# Fitting a nanobody to an acyl-CoA thioesterase

This site on acyl-CoA thioesterase poses a mixed chemical problem. Leucines and prolines offer greasy surface, but they lie among acidic and basic side chains and exposed backbone, much of it in loops. A binder has to cover the nonpolar parts without stranding the polar ones.

Target sequence: MNLWFRMIRVIIRALLGRKLDPLGLSVVHFRVWPHDLDVNMHMNNGRYLTLMDLGRLDLMIRTGMGRLLLRERWMPIAASAMIRFRKPLLPFQRFRLETRVLCWDEKWFFLEQKLVQGDRTVSVALLKGCMRVSGGHVPPSDIFEKVTGRAHPAPEMPETVQRWVEAEDAVKEQV

Starting nanobody: EVQLVESGGGLVQAGGSLRLSCVASGIITNKTVLAWYRQPPGNERDWVATIHKDNTYYADSVKGRFTVSRDNAKNTLYLQMNSLEPEDTATYYCWDHNRNIWGQGTLVTVSS

In silico complex, binder last:
């Protein structure tokens, strides 16, 4: 129930909010509620991922990408994620979720999502995703060009993303 | 550790102009994605402008009035603000997307 209200609030705020550059920083504010908690009275680890979906939703709406996806019937796919939990979130604590596109290649978007309290990073995630169509994918460069009306070159891939992709490839090779 | 320091803020009359500077302690290049954000009193930070390579992007509220530019030789990002309105009153921050670092901000106050 609370996640339903969170989603609606995020959608409305994003639709009424100011536009964001596709490489900009999306910020969404949340509070820890009792139904977010595990048996140790800390935020459930799975809940972090569900809240992160809302951050990407804010980013897509505020960049104009969400409207483009609906019009073109493109499917956003999260292919892989890595999450590092640094500090627990306690009942009723406020926090913010920061979401940004780090870079992209010919198929994949790479995003960073951070949960933050004040100056403290609570958790960090890397996410790899793409936009699917029938029989393939939409290159990120085409998406960003359509959204901005002009070429939008990709930022350099950070070393952290490069190393993560290598680790992900190693996992795919396991029996 | 790279740091960003904004300067050039102050009090200005509506219709006036200011030029903000953001100096980086590390090297910036055309590959560095740099942006200006602003935080009005009691509000969230709002995106203002972005520069990457030869491309500039602006929020609708500042299009035609603000110009973002950089001088890579001086490791400096600029924001030229013209035709200022009271709604432009905010603390202005520069942001290095590549390093995910923020400056400490410079206050701009536009009086009516």
């Amino acid at each position: 129930m609370n996640l339903w209200f969170r989603m609606i609030r995020v959608i409305i705020r994003a639709l009424l909010g100011r536009k964001l550059d596709p490489l900009g920083l999306s910020v969404v504010h949340f509070r820890v509620w009792p139904h977010d908690l595990d048996v140790n009275m800390h935020m459930n680890n799975g809940r972090y991922l569900t809240l992160m979906d809302l951050g990407r939703l804010d980013l897509m709406i505020r960049t104009g990408m969400g409207r483009l996806l609906l019009r073109e019937r493109w499917m956003p796919i999260a292919a892989s994620a890595m999450i590092r939990f640094r500090k627990p979130l306690l009942p009723f604590q406020r926090f913010r979720l920061e979401t940004r596109v780090l870079c992209w290649d010919e198929k994949w978007f790479f995003l960073e999502q951070k949960l933050v309290q004040g100056d403290r990073t609570v958790s960090v995630a890397l996410l790899k995703g793409c936009m699917r169509v029938s029989g393939g994918h939409v290159p990120p460069s085409d998406i960003f060009e359509k959204v901005t009306g002009r070429a939008h070159p990709a930022p350099e891939m950070p070393e952290t993303v490069q190393r993560w992709v290598e680790a992900e490839d190693a996992v795919k090779e396991q029996v | 550790e790279v740091q960003l320091v904004e300067s050039g803020g102050g009090l200005v009359q509506a219709g006036g102009s200011l030029r903000l500077s953001c100096v980086a302690s590390g090297i910036i290049t055309n590959k560095t994605v740099l942006a200006w954000y602003r935080q009005p009193p009691g509000n969230e930070r709002d995106w203002v402008a972005t520069i990457h390579k030869d491309n500039t992007y602006y929020a609708d509220s500042v299009k035609g009035r603000f110009t973002v530019s950089r001088d890579n030789a001086k490791n400096t990002l600029y924001l030229q603000m013209n035709s200022l309105e009271p709604e432009d009153t905010a603390t202005y921050y520069c942001w290095d997307h590549n390093r995910n670092i923020w400056g400490q901000g410079t206050l701009v106050t536009v009086s009516s």

Numbering runs sequentially along each chain, not by an antibody scheme. Every structure and binding outcome here is a computed prediction rather than a measurement. Each candidate is built from, and compared with, the best so far, called the working design. All swaps are in the binder.

## H52D, N55L, H97Y

In CDR2, His52 rests on target Pro153 and hydrogen-bonds to its backbone, while Asn55 grazes that loop. His97 in CDR3 contacts target Leu23, Leu102 and Pro155 and hydrogen-bonds with the Arg100 and Val101 backbone. The candidate badly underperforms in silico. It has no reliable pose, so the cause is unclear.

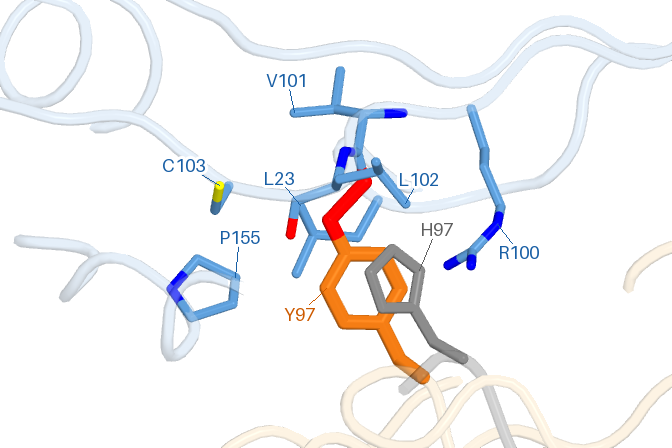
H97Y near target Leu23, Leu102 and Pro155, with the old side chain gray, the new one orange and target residues blue. The close-ups each come from a single predicted structure, whose polar contacts are dashed; only those that persist from model to model count as bonds in the text.

## K31I, N55L, Y57Q

Lys31 in CDR1 forms a salt bridge with target Glu156. Asn55 is peripheral, whereas Tyr57 in CDR2 lies against target Thr148, Arg150 and His152 and hydrogen-bonds to the Ala151 backbone. Predicted binding is stronger, and this becomes the working design. Ile31 still touches Glu156, Gln57 keeps only Thr148, and Leu55 settles against Arg150 and His152. Leucine's added nonpolar contact may offset the lost polar bonds, though no swap is isolated.

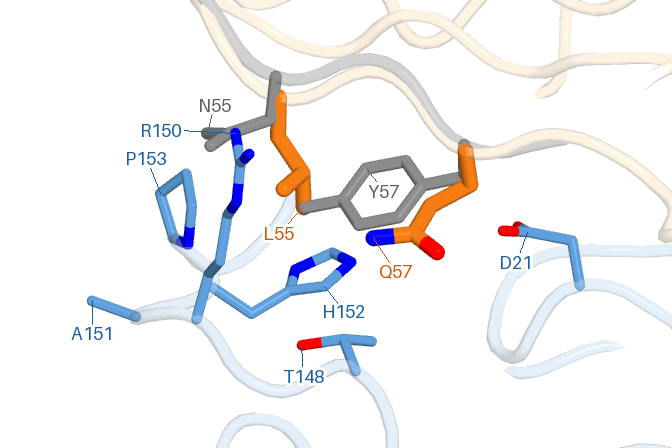
Y57Q and N55L beside target Thr148, Arg150 and His152.

## V33L, N100M

Val33 in CDR1 contacts target Leu23 and Pro155, and Asn100 in CDR3 touches target Arg100. This pair is expected to hurt considerably. The pose shifts: Met100 reaches target Leu102, Glu112, Pro158 and Thr160, Leu33 finds no steady partner, and contacts with Arg18 and Leu20 disappear, as does Ile31's with Glu156. The new contacts apparently cannot repay the displacement.

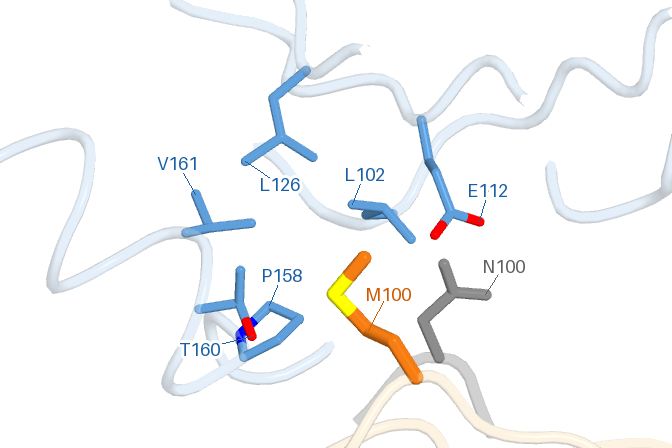
N100M near target Leu102, Glu112 and Pro158, with the old binder superimposed on the new pose.

## L55I, W95E, H97Q

Leu55 touches target Arg150 and His152. In CDR3, Trp95 covers target Gly24, Leu25 and Arg100, and His97 meets Leu23, Leu102 and Pro155. The candidate is expected to be a much weaker binder. No dependable pose emerges, but replacing both rings with polar chains plausibly leaves those leucines poorly covered.

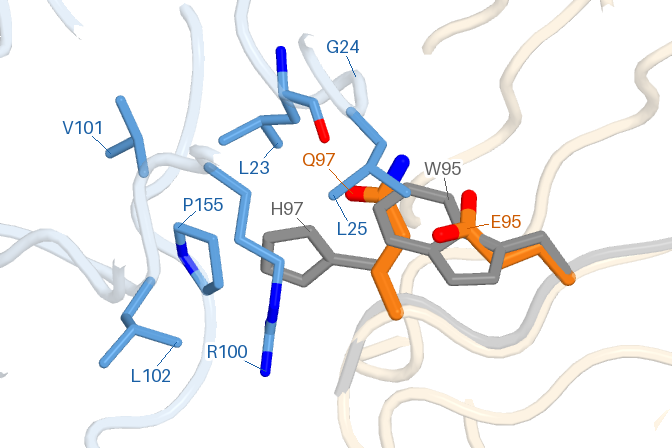
H97Q and W95E overlaid on the earlier pose, near target Leu23, Leu25 and Leu102.

## I31K, H97R, N100G

Ile31 touches target Glu156, His97 occupies the Leu23, Leu102 and Pro155 patch, and Asn100 leans on target Arg100. The swaps are predicted to destabilize the complex severely, and its geometry is uncertain. Arginine at 97 is one suspect, since it would bring positive charge to a greasy spot near the target's own Arg100.

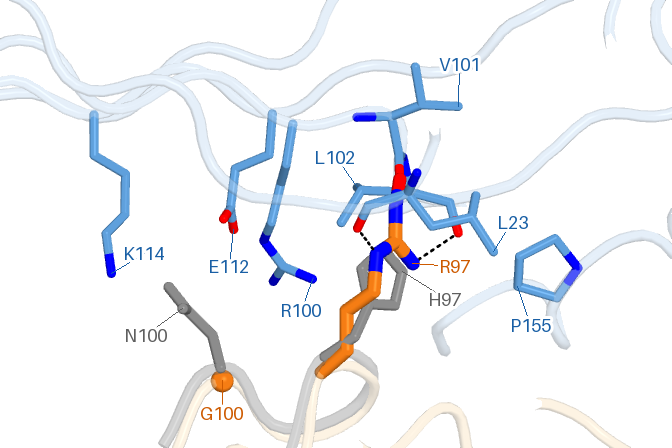
H97R and N100G near target Leu23, Arg100 and Leu102.

## T50D, K53R, W95F

In CDR2, Thr50 touches target Asp21 and Lys53 touches Pro153. Trp95 spans target Gly24, Leu25 and Arg100. Predicted binding is far weaker, with no trustworthy placement. Asp50 could repel Asp21, and phenylalanine may cover too little of tryptophan's footprint.

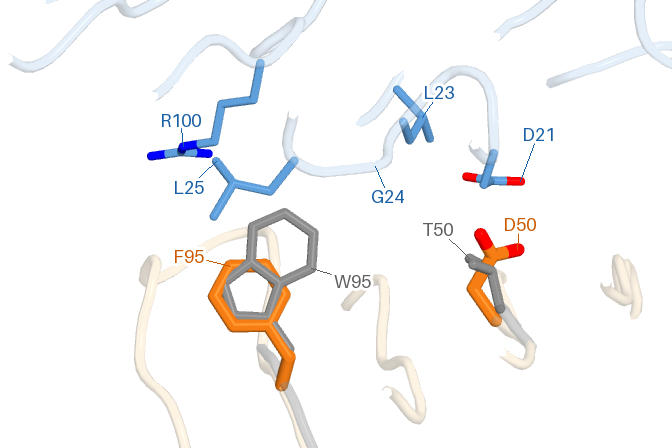
W95F and T50D overlaid on the earlier pose, near target Asp21, Leu25 and Arg100.

## T50I, K53Q

Thr50 again starts against target Asp21, and Lys53 against Pro153. The candidate underperforms in silico. Ile50 adds contact with target Leu23 and Gln53 keeps Pro153, but Gln57 loses Thr148. Placing a purely nonpolar group beside the Asp21 carboxylate may cost more than the extra packing returns.

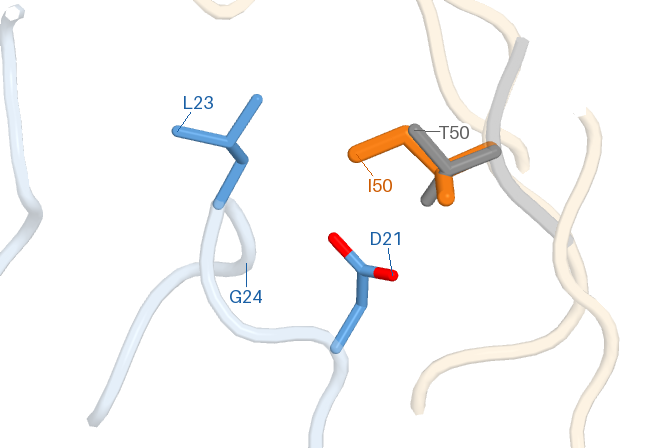
T50I beside target Asp21, Leu23 and Gly24.

## V33Y, H52L

Val33 contacts target Leu23 and Pro155. His52 lies along target Pro153, Ala154 and Pro155, hydrogen-bonding to the Pro153 backbone. Together the swaps are expected to hurt. Tyr33 keeps Leu23 and hydrogen-bonds to Asp21, while Leu52 retains only Pro153, without the hydrogen bond. Both let go of Pro155, so a looser hold on this loop may be responsible.

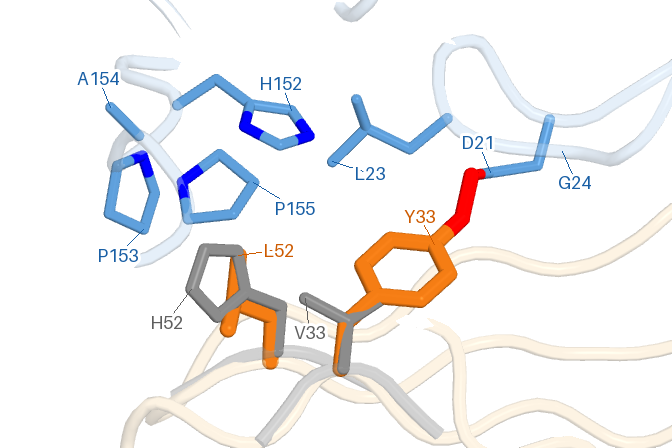
H52L and V33Y near target Asp21, Leu23, Pro153 and Pro155.

## V33W, H52I

The same binder residues change: Val33, between target Leu23 and Pro155, and His52, along Pro153 to Pro155. This time predicted binding is much weaker, and the pose is unresolved. Tryptophan may crowd a space that suits valine, and isoleucine lacks histidine's flat, polar ring.

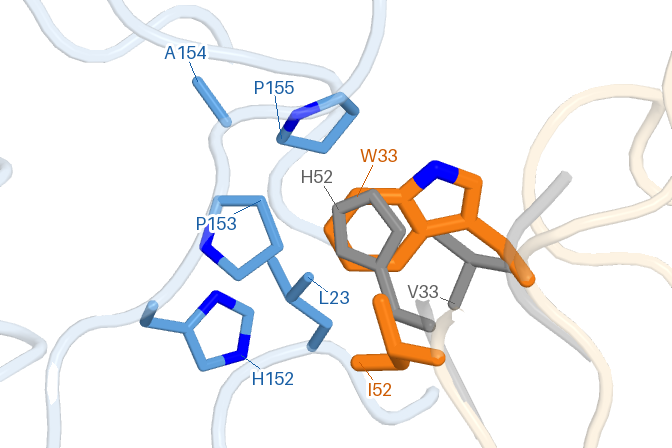
V33W and H52I near target Leu23, Pro153 and Pro155.

## I31Y, V33I, W95L

Ile31 meets target Glu156, Val33 meets Leu23 and Pro155, and Trp95 covers Gly24, Leu25 and Arg100. A far weaker binder is expected. Without a credible pose there are no new contacts to read, although leucine would preserve the greasiness of Trp95 without its broad face.

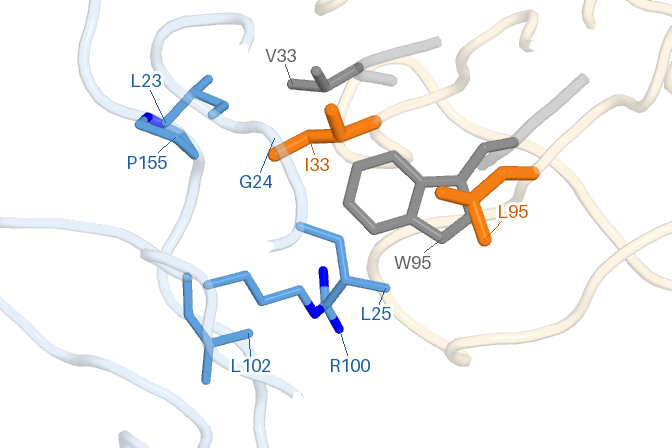
W95L and V33I near target Leu23, Leu25 and Arg100.

## T50R, Q57Y

Thr50 touches target Asp21, and Gln57 touches Thr148. The candidate outperforms the working design in silico and replaces it. Arg50 forms a salt bridge with Asp21, hydrogen-bonds to target His152 and contacts Leu23, while Tyr57 regains Arg150 and His152. Arginine's reach and charge probably help by linking separate target loops, though tyrosine may share the credit. The gain comes despite losing Ile31's contact with Glu156, Leu55's with Arg150, and His52's hydrogen bond to Pro153.

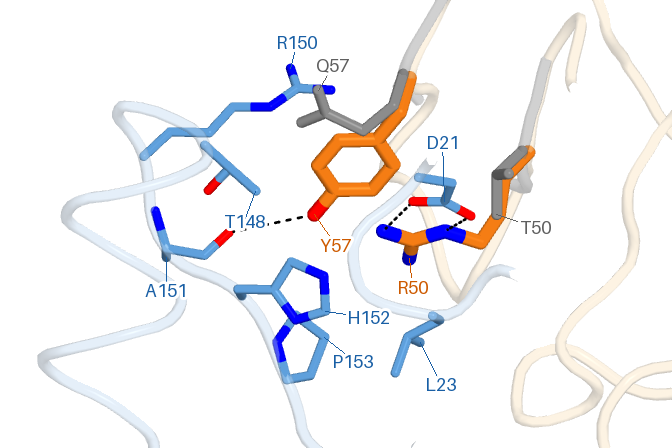
Q57Y and T50R near target Asp21, Arg150 and His152.

## V33T, R50G, L55F

Val33 now touches target Pro155 and Leu55 touches Pro153, while Arg50 links Asp21, Leu23 and His152. These swaps are predicted to destabilize the complex greatly. Thr33 meets Leu23, Phe55 adds Arg150, and binder His52 gains contacts, including its former hydrogen bond. Gly50, however, holds nothing steadily, making the loss of arginine the likeliest cause.

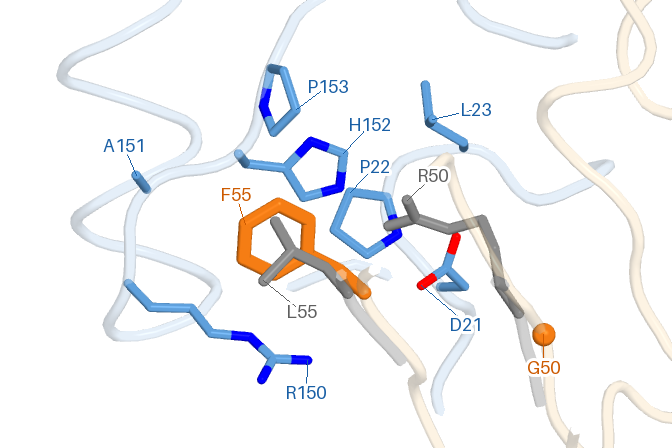
L55F and R50G near target Asp21, Arg150 and Pro153.

## I31K, H97F, N100D

Ile31 has no stable partner at this stage. His97 sits against target Leu23, Leu102 and Pro155, with hydrogen bonds to the Arg100 and Val101 backbone, and Asn100 touches target Arg100. The combination is expected to help, and all three swaps carry forward.

Lys31 restores the Glu156 salt bridge. Asp100 pairs with target Arg100 and Lys114, despite the like charge of nearby Glu112. Phe97 gives up the Val101 bond but keeps the packing and its own backbone bond to Arg100. Binder Tyr57 loses Thr148, and Trp102 loses Leu25. Matched charges and a nonpolar ring on a nonpolar patch could each contribute. The earlier result with Tyr97 may reflect its hydroxyl or its companion swaps.

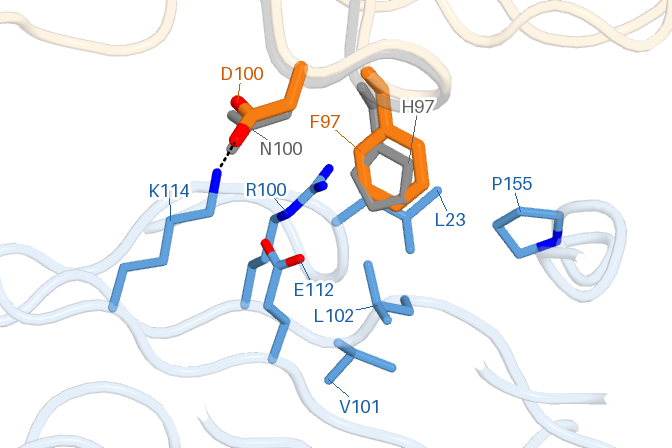
H97F and N100D near target Leu23, Arg100, Leu102 and Lys114.

## H52F, Y57Q, W95T

His52 rests on target Pro153, Tyr57 contacts Arg150 and His152 and bonds to the Ala151 backbone, and Trp95 covers Gly24, Leu25 and Arg100. Predicted binding is drastically weaker, with no convincing pose. Gln57 was tolerated earlier, which points toward the swaps at 52 or 95 without separating them.

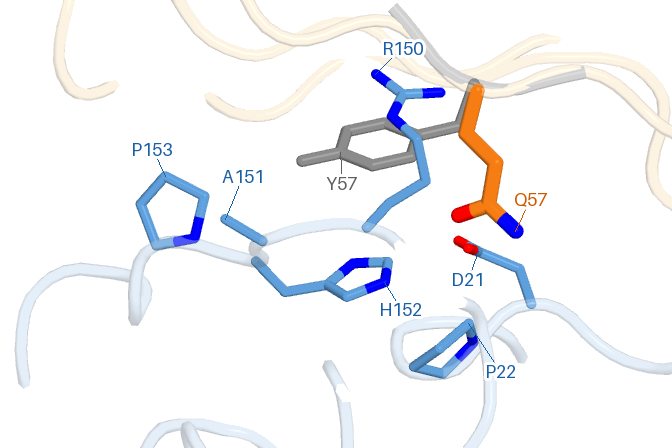
Y57Q overlaid on the earlier pose, beside target Arg150, Ala151 and His152.

## K31P, K53I, F97V

Lys31 pairs with target Glu156, Lys53 touches Pro153, and Phe97 covers Leu23, Leu102 and Pro155. The candidate underperforms by a wide margin in silico. Pro31 only brushes Glu156, Ile53 keeps Pro153, and Tyr57 loses its Ala151 bond. Val97 retains the backbone bond to Arg100 but none of the packing. Valine seems too short for this patch, and the missing salt bridge may compound the loss.

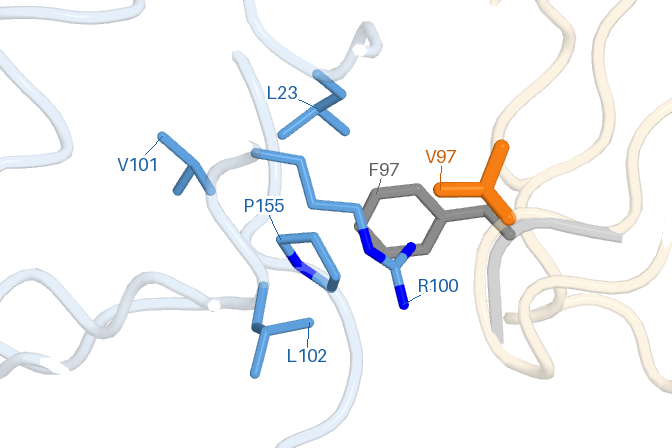
F97V near target Leu23, Leu102 and Pro155.

## K31L, Y57H, D100N

Lys31 pairs with target Glu156, and Asp100 with target Arg100 and Lys114. Tyr57 engages Arg150, Ala151 and His152. The result is expected to be a weaker binder. Leu31 and Asn100 still touch Glu156 and Arg100 but form no salt bridges, and His57 touches only Thr148. Lost charge pairing and aromatic contact probably outweigh the packing gained by Trp47 with target Leu20 and by Arg50 with His152.

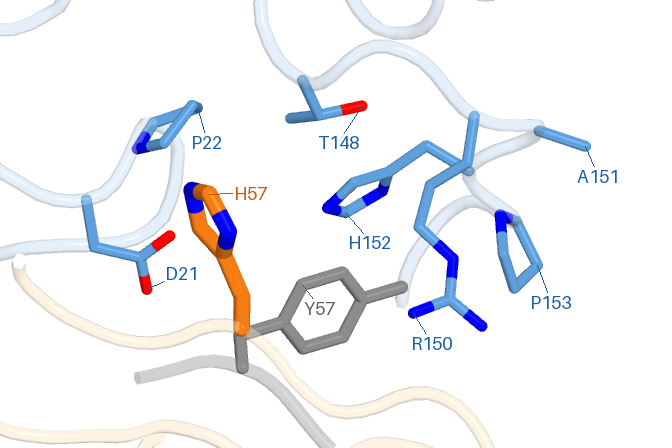
Y57H near target Thr148, Arg150 and His152.

## What this target wants

The best design is the one produced by I31K, H97F and N100D. It differs from the start by T50R, N55L, H97F and N100D, has a confidently modelled interface, and is predicted to bind far more strongly.

Final sequence: EVQLVESGGGLVQAGGSLRLSCVASGIITNKTVLAWYRQPPGNERDWVARIHKDLTYYADSVKGRFTVSRDNAKNTLYLQMNSLEPEDTATYYCWDFNRDIWGQGTLVTVSS

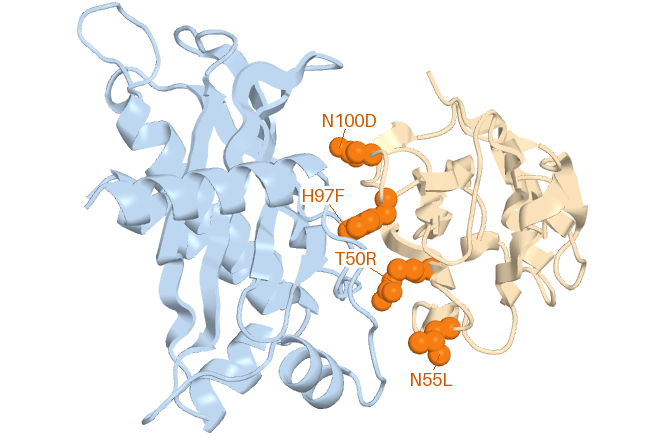
The whole final complex, with the target pale blue, the binder pale orange and side chains that differ from the start as orange spheres.

The predictions favor an aromatic center ringed by matched charges. At the center, binder Trp95 covers target Gly24, Leu25 and Arg100, and Phe97 covers Leu23, Leu102 and Pro155. Around them, Arg50 pairs with target Asp21, Asp100 with Arg100 and Lys114, Asp46 with Arg18, and Lys31 with Glu156, although that last pair proved dispensable in earlier working designs. Along the target loop from Arg150 to Pro153, the preferred set is His52, Lys53, Leu55 and Tyr57. Framework Tyr37 and Glu44 add hydrogen bonds to the target's Leu25 backbone and His29.

The predictions argue against shrinking Trp95, putting a short or strongly polar side chain at 97, or making position 50 acidic, nonpolar or tiny. Every candidate that replaces Val33, His52 or Lys53 also fares worse. Because swaps always come in groups, these preferences are inferences, but they suggest that matching shape and charge matters more here than simply adding contacts.